Mutating a minibinder against a Chitinophagaceae peptidase-domain protein

The target is a peptidase S24/S26A/S26B/S26C domain-containing protein from a Chitinophagaceae bacterium.

Target sequence: MLINLAFKMPAMNQISEIAHTVNRELATGNSSTRLLKMNGSSMVADGIKDGDILIVEENFKEVNGKIILARLEGMLLVRRMELQGRRMRLLSGGNYFAPLEVDPYADFKILGIVQFVMHPL

Starting binder: MPKHFKFSKKALAKLFSAPPEAQEKFAAKLLKEFGDDDDDDDEEDIKKALKALKKVYKFLLNQ

Backbone model:
Amino acid sequence: MLINLAFKMPAMNQISEIAHTVNRELATGNSSTRLLKMNGSSMVADGIKDGDILIVEENFKEVNGKIILARLEGMLLVRRMELQGRRMRLLSGGNYFAPLEVDPYADFKILGIVQFVMHPL
Amino acid sequence: MPKHFKFSKKALAKLFSAPPEAQEKFAAKLLKEFGDDDDDDDEEDIKKALKALKKVYKFLLNQ
């Protein structure tokens, strides 16, 4: 049985190639804090706009209900985490994207929690 | 919920040229005006906000 790959939508990624540059610039520090430049509007209903600077804390404990930075299948995502029992869902602000359920076997890692959003003037 | 701040590179430069007491007063004002929580910001939160702002400033300097 073949999975139809026509359902994959390449334009649904909210993290751009800029995210890789930000990670490289932040990796020189000795801090548990990272900076990410937001690309796209997937979190606008949560007040995070394209071009905002996100300050991410890598030393975290609880993630349910929080806005997280994660890597999923090699892509960086900013989403609200929803835990219901053992099910993990990644939510965009409002309904910009449908909720993304994280497969237990997916290449998924939570990199940190967004603590501050800096809005450039 | 994350705390939200509006900023400019010029404003951050001015902030970090000021004496430490002025920096803390500015950060306290930001947390009060733009935070999503109650009025109960403590000294620890102010220092965390200043540390985060300084990291943003240093990041912007390297662009």
């Amino acid at each position: 049985m073949l999975i139809n790959l026509a359902f994959k939508m390449p334009a649904m990624n909210q993290i751009s190639e800029i995210a890789h540059t930000v990670n490289r610039e932040l990796a020189t520090g000795n801090s548990s804090t990272r900076l990410l430049k937001m690309n796209g509007s997937s979190m606008v209903a949560d007040g995070i706009k394209d071009g905002d600077i996100l300050i991410v804390e890598e030393n975290f404990k609880e993630v349910n209900g929080k806005i997280i930075l994660a890597r999923l299948e090699g892509m960086l995502l900013v989403r609200r985490m929803e835990l219901q029992g053992r099910r993990m869902r990644l939510l965009s602000g409002g309904n910009y994207f449908a909720p993304l359920e994280v497969d237990p076997y997916a290449d998924f890692k939570i990199l940190g929690i967004v603590q501050f959003v800096m809005h450039p003037l | 919920m994350p705390k939200h701040f509006k900023f400019s590179k010029k404003a951050l430069a001015k902030l970090f040229s000021a004496p430490p007491e002025a920096q803390e007063k500015f950060a306290a004002k930001l947390l009060k005006e733009f935070g999503d929580d109650d009025d109960d910001d403590d000294e620890e939160d102010i220092k965390k906000a200043l540390k985060a702002l300084k990291k943003v400033y240093k990041f912007l300097l390297n662009q």

All structures and mutational effects here are inferred from computer predictions rather than measured.

Q: Does the mutant F7L, K55R, F59L weaken or strengthen the binder's association with the target?

A: It weakens the predicted association. In the starting binder, strand residue F7 rests against target M118, H119 and P120, while in the third helix K55 hydrogen-bonds to target T33 and F59 touches target V22. Losing the aromatic rings may cost packing, but the mutant has no reliable placement, and no single mutation can be blamed.

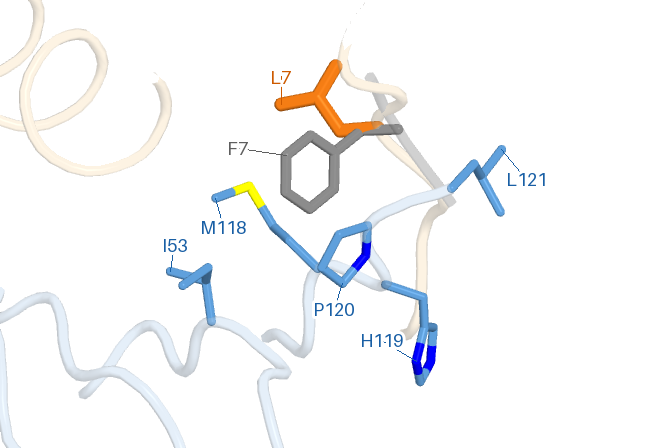
F7L beside target M118, H119 and P120, with the old side chain gray, the new one orange and target residues blue. In every panel, a dashed line is a polar contact in that particular model; the text follows the consensus of the predictions, so the two can differ.

Q: Is it true that F7Q with K55E would leave binding unaffected?

A: No, predicted binding drops. A polar amide replaces the ring on the target's M118 and P120, and the charge near its T33 is reversed. Either could hurt, and the model cannot dock this mutant convincingly.

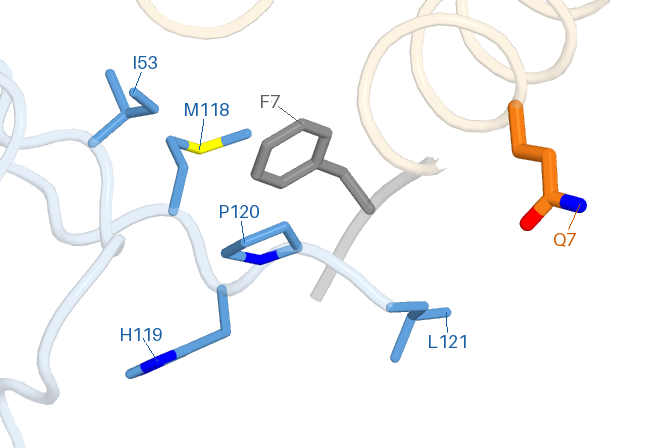
F7Q, laid onto the earlier pose, near target M118, H119 and P120.

Q: Does K3R impair binding?

A: No, predicted binding stays about the same. Like lysine, arginine lies against target F116 while its backbone pairs with target Q115 and V117. One long, positive side chain seems to serve as well as the other. The starting design remains the running best.

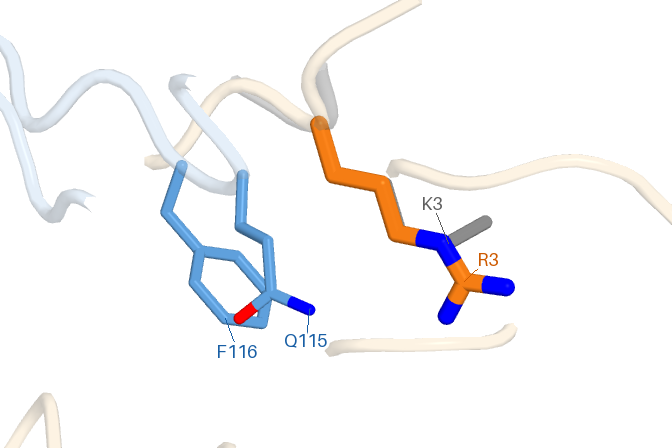
K3R next to target Q115 and F116.

Q: How would P2D change the binder's engagement with the target?

A: It weakens the modelled engagement. Just ahead of the binder's strand, P2 nestles among target I67, V114, Q115 and V117. The mutant's position is uncertain, but a charged aspartate plausibly suits this largely nonpolar patch poorly.

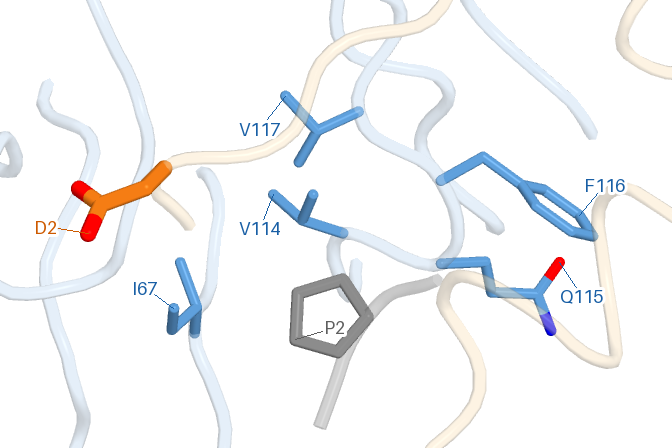
P2D, laid onto the earlier pose, among target I67, V114, Q115 and V117.

Q: What is the impact of K3F with F34N on binding strength?

A: Predicted binding strength increases. F3 keeps the backbone pairing and sets an aromatic ring against target F116, probably a better partner than lysine. Position 34, in the binder's second helix, has no lasting target contact before or after, though an indirect effect is possible. Both mutations enter the running best.

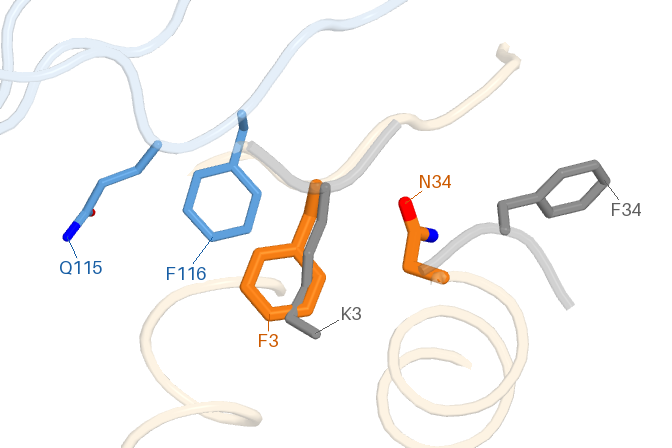
The K3F, F34N mutant, with target Q115 and F116.

Q: Does F7Q by itself weaken or strengthen the association?

A: It weakens it in the prediction. F7 offers the target both side-chain packing and backbone hydrogen bonds to H119 and L121, and with glutamine no dependable arrangement emerges. Since glutamine can make the same backbone bonds, the loss probably lies in the nonpolar ring.

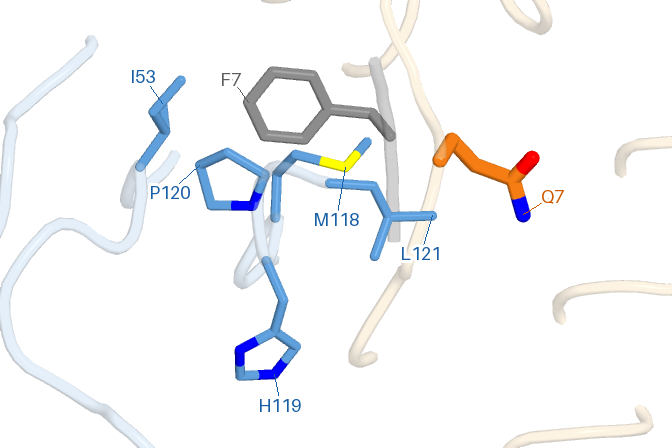
F7Q beside target I53, M118 and P120.

Q: Is it true that H4G, K6L and F7L would leave binding unaffected?

A: No, predicted binding falls sharply, and the binder has no clear placement. H4 had touched target G47 and V117 and hydrogen-bonded to target H119, K6 had leaned on target L121, and F7 had covered target M118 and P120. Glycine removes a side chain and tends to destabilize strands, which may compound the other mutations.

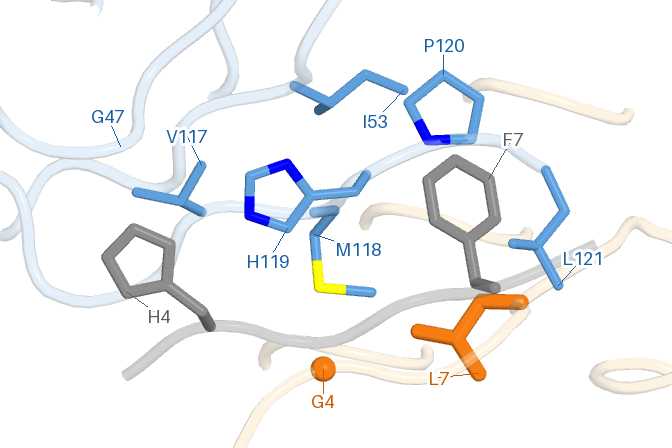
F7L and H4G, laid onto the earlier pose, near target G47, V117, M118 and H119.

Q: Do K55Y, V56I and F59H impair binding?

A: Yes, binding is predicted to suffer. In the binder's third helix, Y55 trades lysine's hydrogen bonds to target S31 and T33 for contact with target V22 and E25. I56 keeps valine's partners, target I53 and M118. H59 touches target E25 instead of the nonpolar L26, L35 and I53, and binder A52 loses target F116. This lost packing may outweigh a new salt bridge from binder K48 to target E57.

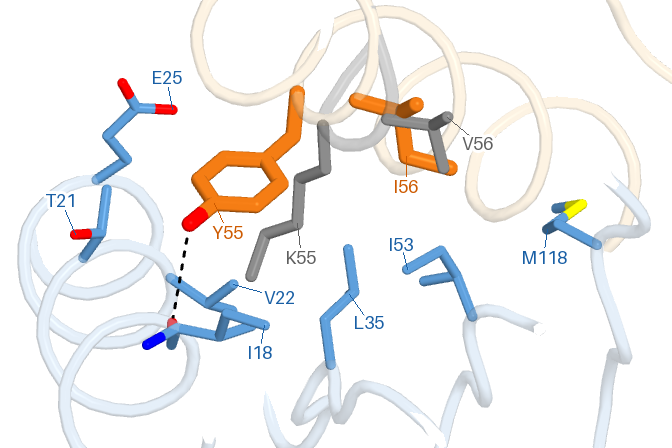
K55Y and V56I near target V22, E25, I53 and M118, with the old binder laid onto the new pose.

Q: How would F7M with K55S change engagement?

A: It leaves the modelled engagement essentially unchanged. M7 retains the backbone bonds and packs against target M118, though no longer against H119 or P120. S55 gives up lysine's hydrogen bonds and touches target L35. Either both mutations are tolerated or their effects cancel, and neither is kept.

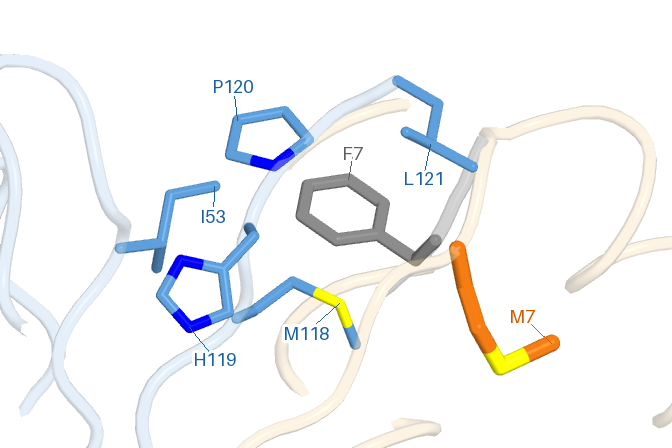
F7M alongside target M118, H119 and P120.

Q: What does F59Y do to binding strength?

A: It increases the predicted strength. Tyrosine stays on target L26 and L35 but loses I53, while binder K55 gains contact with target L35. The ring is preserved, yet the added hydroxyl shows no hydrogen bond to the target, so the contacts do not clearly explain the gain. Y59 joins the running best.

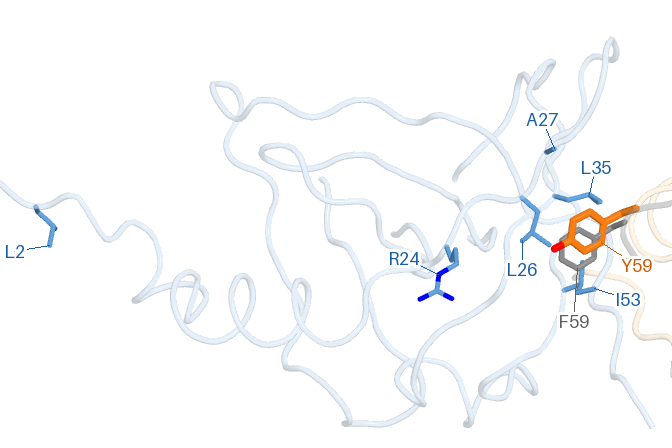
F59Y near target L26, L35 and I53.

Q: Do K6Y, F7Y and A52Q weaken or strengthen the association?

A: They weaken the predicted association. Y6 adds target H119 to its contact with L121, Y7 keeps phenylalanine's partners, and Q52 still meets target I55 and F116. Binder Y59 gains target V22 and I53, but binder A49 loses target F116. Perhaps the larger, polar glutamine fits poorly between the helix and that nonpolar surface, though the contacts do not settle it.

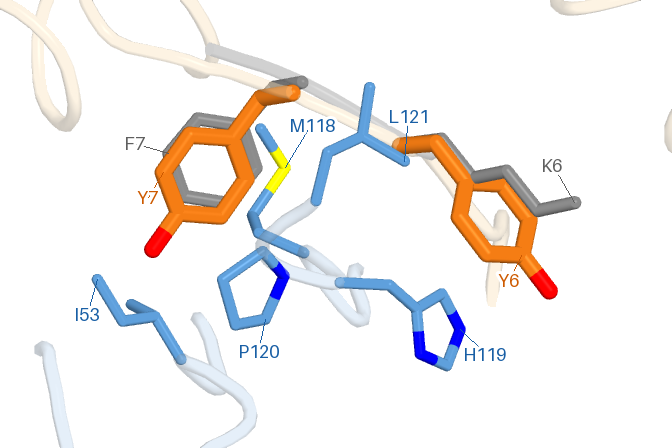
F7Y and K6Y beside target M118, H119, P120 and L121.

Q: Is it true that F5L with Y59L would leave binding unaffected?

A: No, binding is expected to drop. L5 preserves the strand's packing on target F116 and M118 and its backbone bonds to V117 and H119. L59, however, leaves target L26 and L35 and only grazes V22 and I53. Binder V56 loses target I55, while binder K48 gains target F116. The missing ring at 59 is the likelier cause, although it is not tested alone.

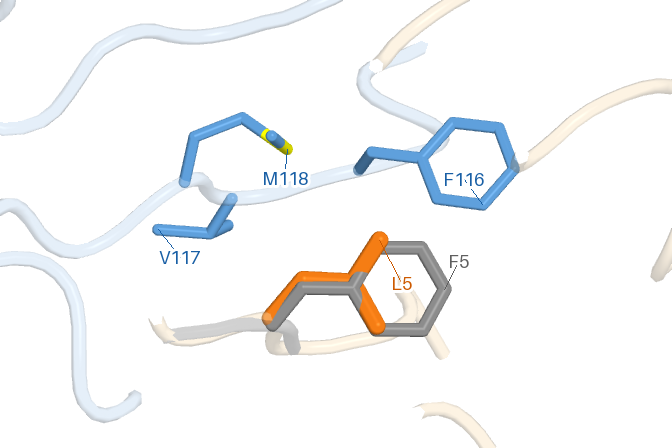
F5L against target F116, V117 and M118.

Q: Does K55L impair binding?

A: No, it greatly improves predicted binding. In the running best, K55 hydrogen-bonds to target T28, S31 and T33 and touches T28 and L35. Leucine abandons those bonds and packs against target T33 and L35. A compact nonpolar side chain probably fits here better than a flexible, charged one, and it generally favors a helix too. L55 is carried forward.

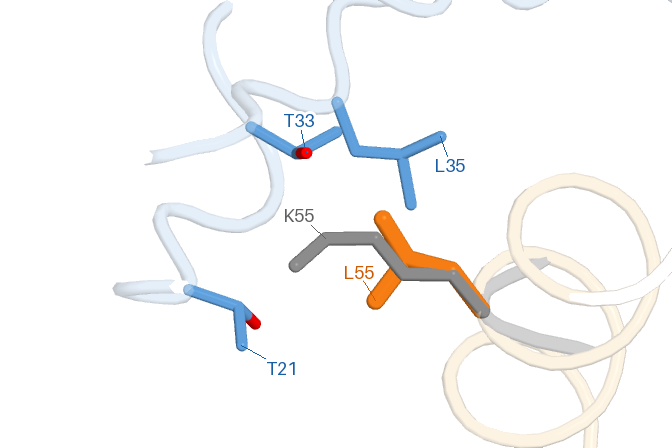
K55L near target T21, T33 and L35, with the old binder laid onto the new pose.

Q: How would F3K, K6S and K58E change engagement?

A: They weaken the modelled engagement. K3 still meets target F116, S6 still meets target L121, and helix position 58 has no persistent target contact with either charge. The unchanged partners explain little. The decline is consistent with a preference for a ring at position 3, but again that mutation has company.

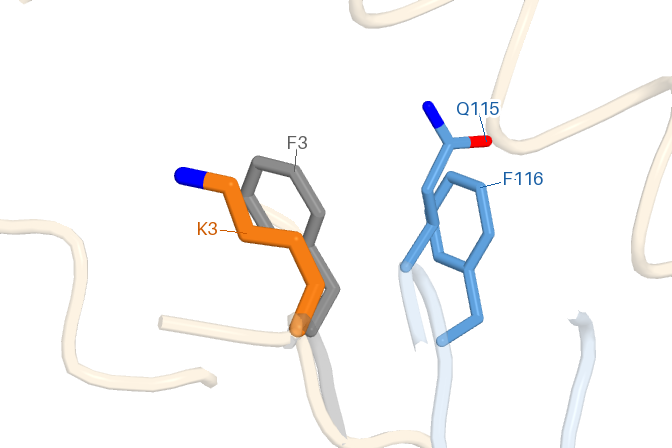
F3K next to target Q115 and F116.

Q: What is the impact of M1L, F5H and F7M on binding strength?

A: Predicted strength decreases steeply, and the model finds no trustworthy pose. Binder M1 had only brushed target G65 and I67, whereas F5 and F7 had together covered target I53, F116, M118 and P120. Since M7 appears in an earlier neutral mutant, suspicion falls on the more polar histidine at 5, or on replacing both phenylalanines at once.

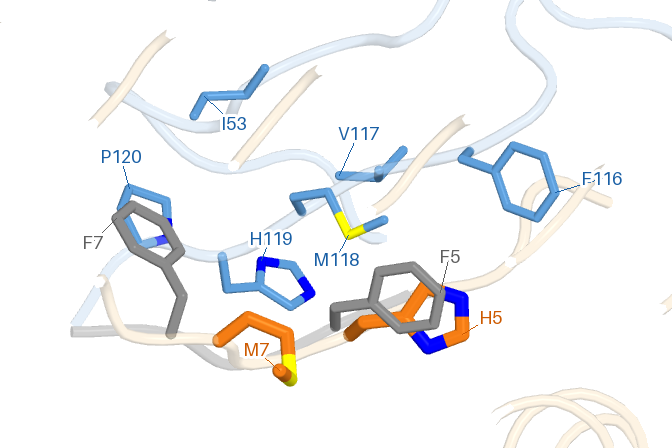
F7M and F5H near target I53, F116, M118 and P120.

Q: Do M1S, F5I and D36N weaken or strengthen the association?

A: They strengthen it in the prediction. I5 keeps the packing on target F116 and M118 and the backbone bonds, and its branched, nonpolar side chain generally suits a strand. S1 loses methionine's glancing contacts, and loop position 36 has no stable target contact either way. Binder K51 gains a hydrogen bond to target T33, while binder F7 loses target I53. All three mutations are kept, with the credit unassigned.

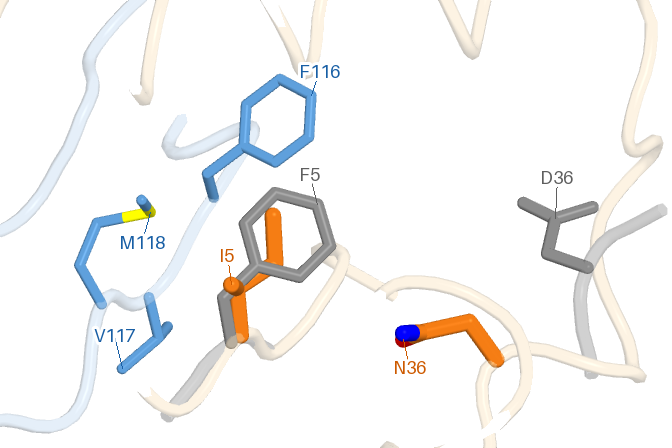
The mutant carrying F5I and D36N, with target F116, V117 and M118.

The overall best carries M1S, K3F, F5I, F34N, D36N, K55L and F59Y. It has a confidently modelled interface and is predicted to bind far better than the start.

Final binder: SPFHIKFSKKALAKLFSAPPEAQEKFAAKLLKENGNDDDDDDEEDIKKALKALKLVYKYLLNQ

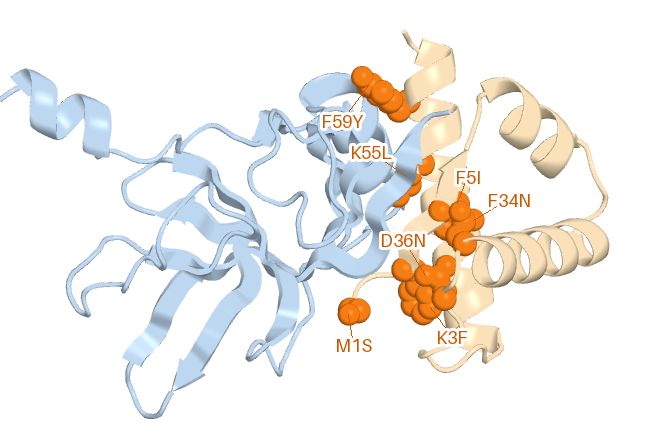
The whole final complex, with the target pale blue, the binder pale orange and side chains that differ from the start as orange spheres.

What this target wants, according to the predictions, is a strand paired with its backbone from Q115 to L121, flanked by nonpolar side chains. They favor binder P2 against target I67 and V114, probably F3 against target F116, and hydrophobic residues such as I5 and F7 around target M118. Binder H4 supplies a hydrogen bond to target H119.

The binder's third helix carries the rest. Small A49 and A52 lie against target F116, with L53 and V56 against target M118. The clearest single gain is leucine at 55, beside target L26, T33 and L35, and tyrosine is favored at 59, among target I18, V22, L35 and I53. At the edge, binder K51 hydrogen-bonds to target S31 and T33, and binder K58 forms a salt bridge with target E25.

The predictions argue against aspartate at binder position 2 and glutamine at 7. On weaker evidence, from combined mutations, they also discourage glycine at 4, histidine at 5, leucine at 7, glutamine at 52, and leucine or histidine at 59.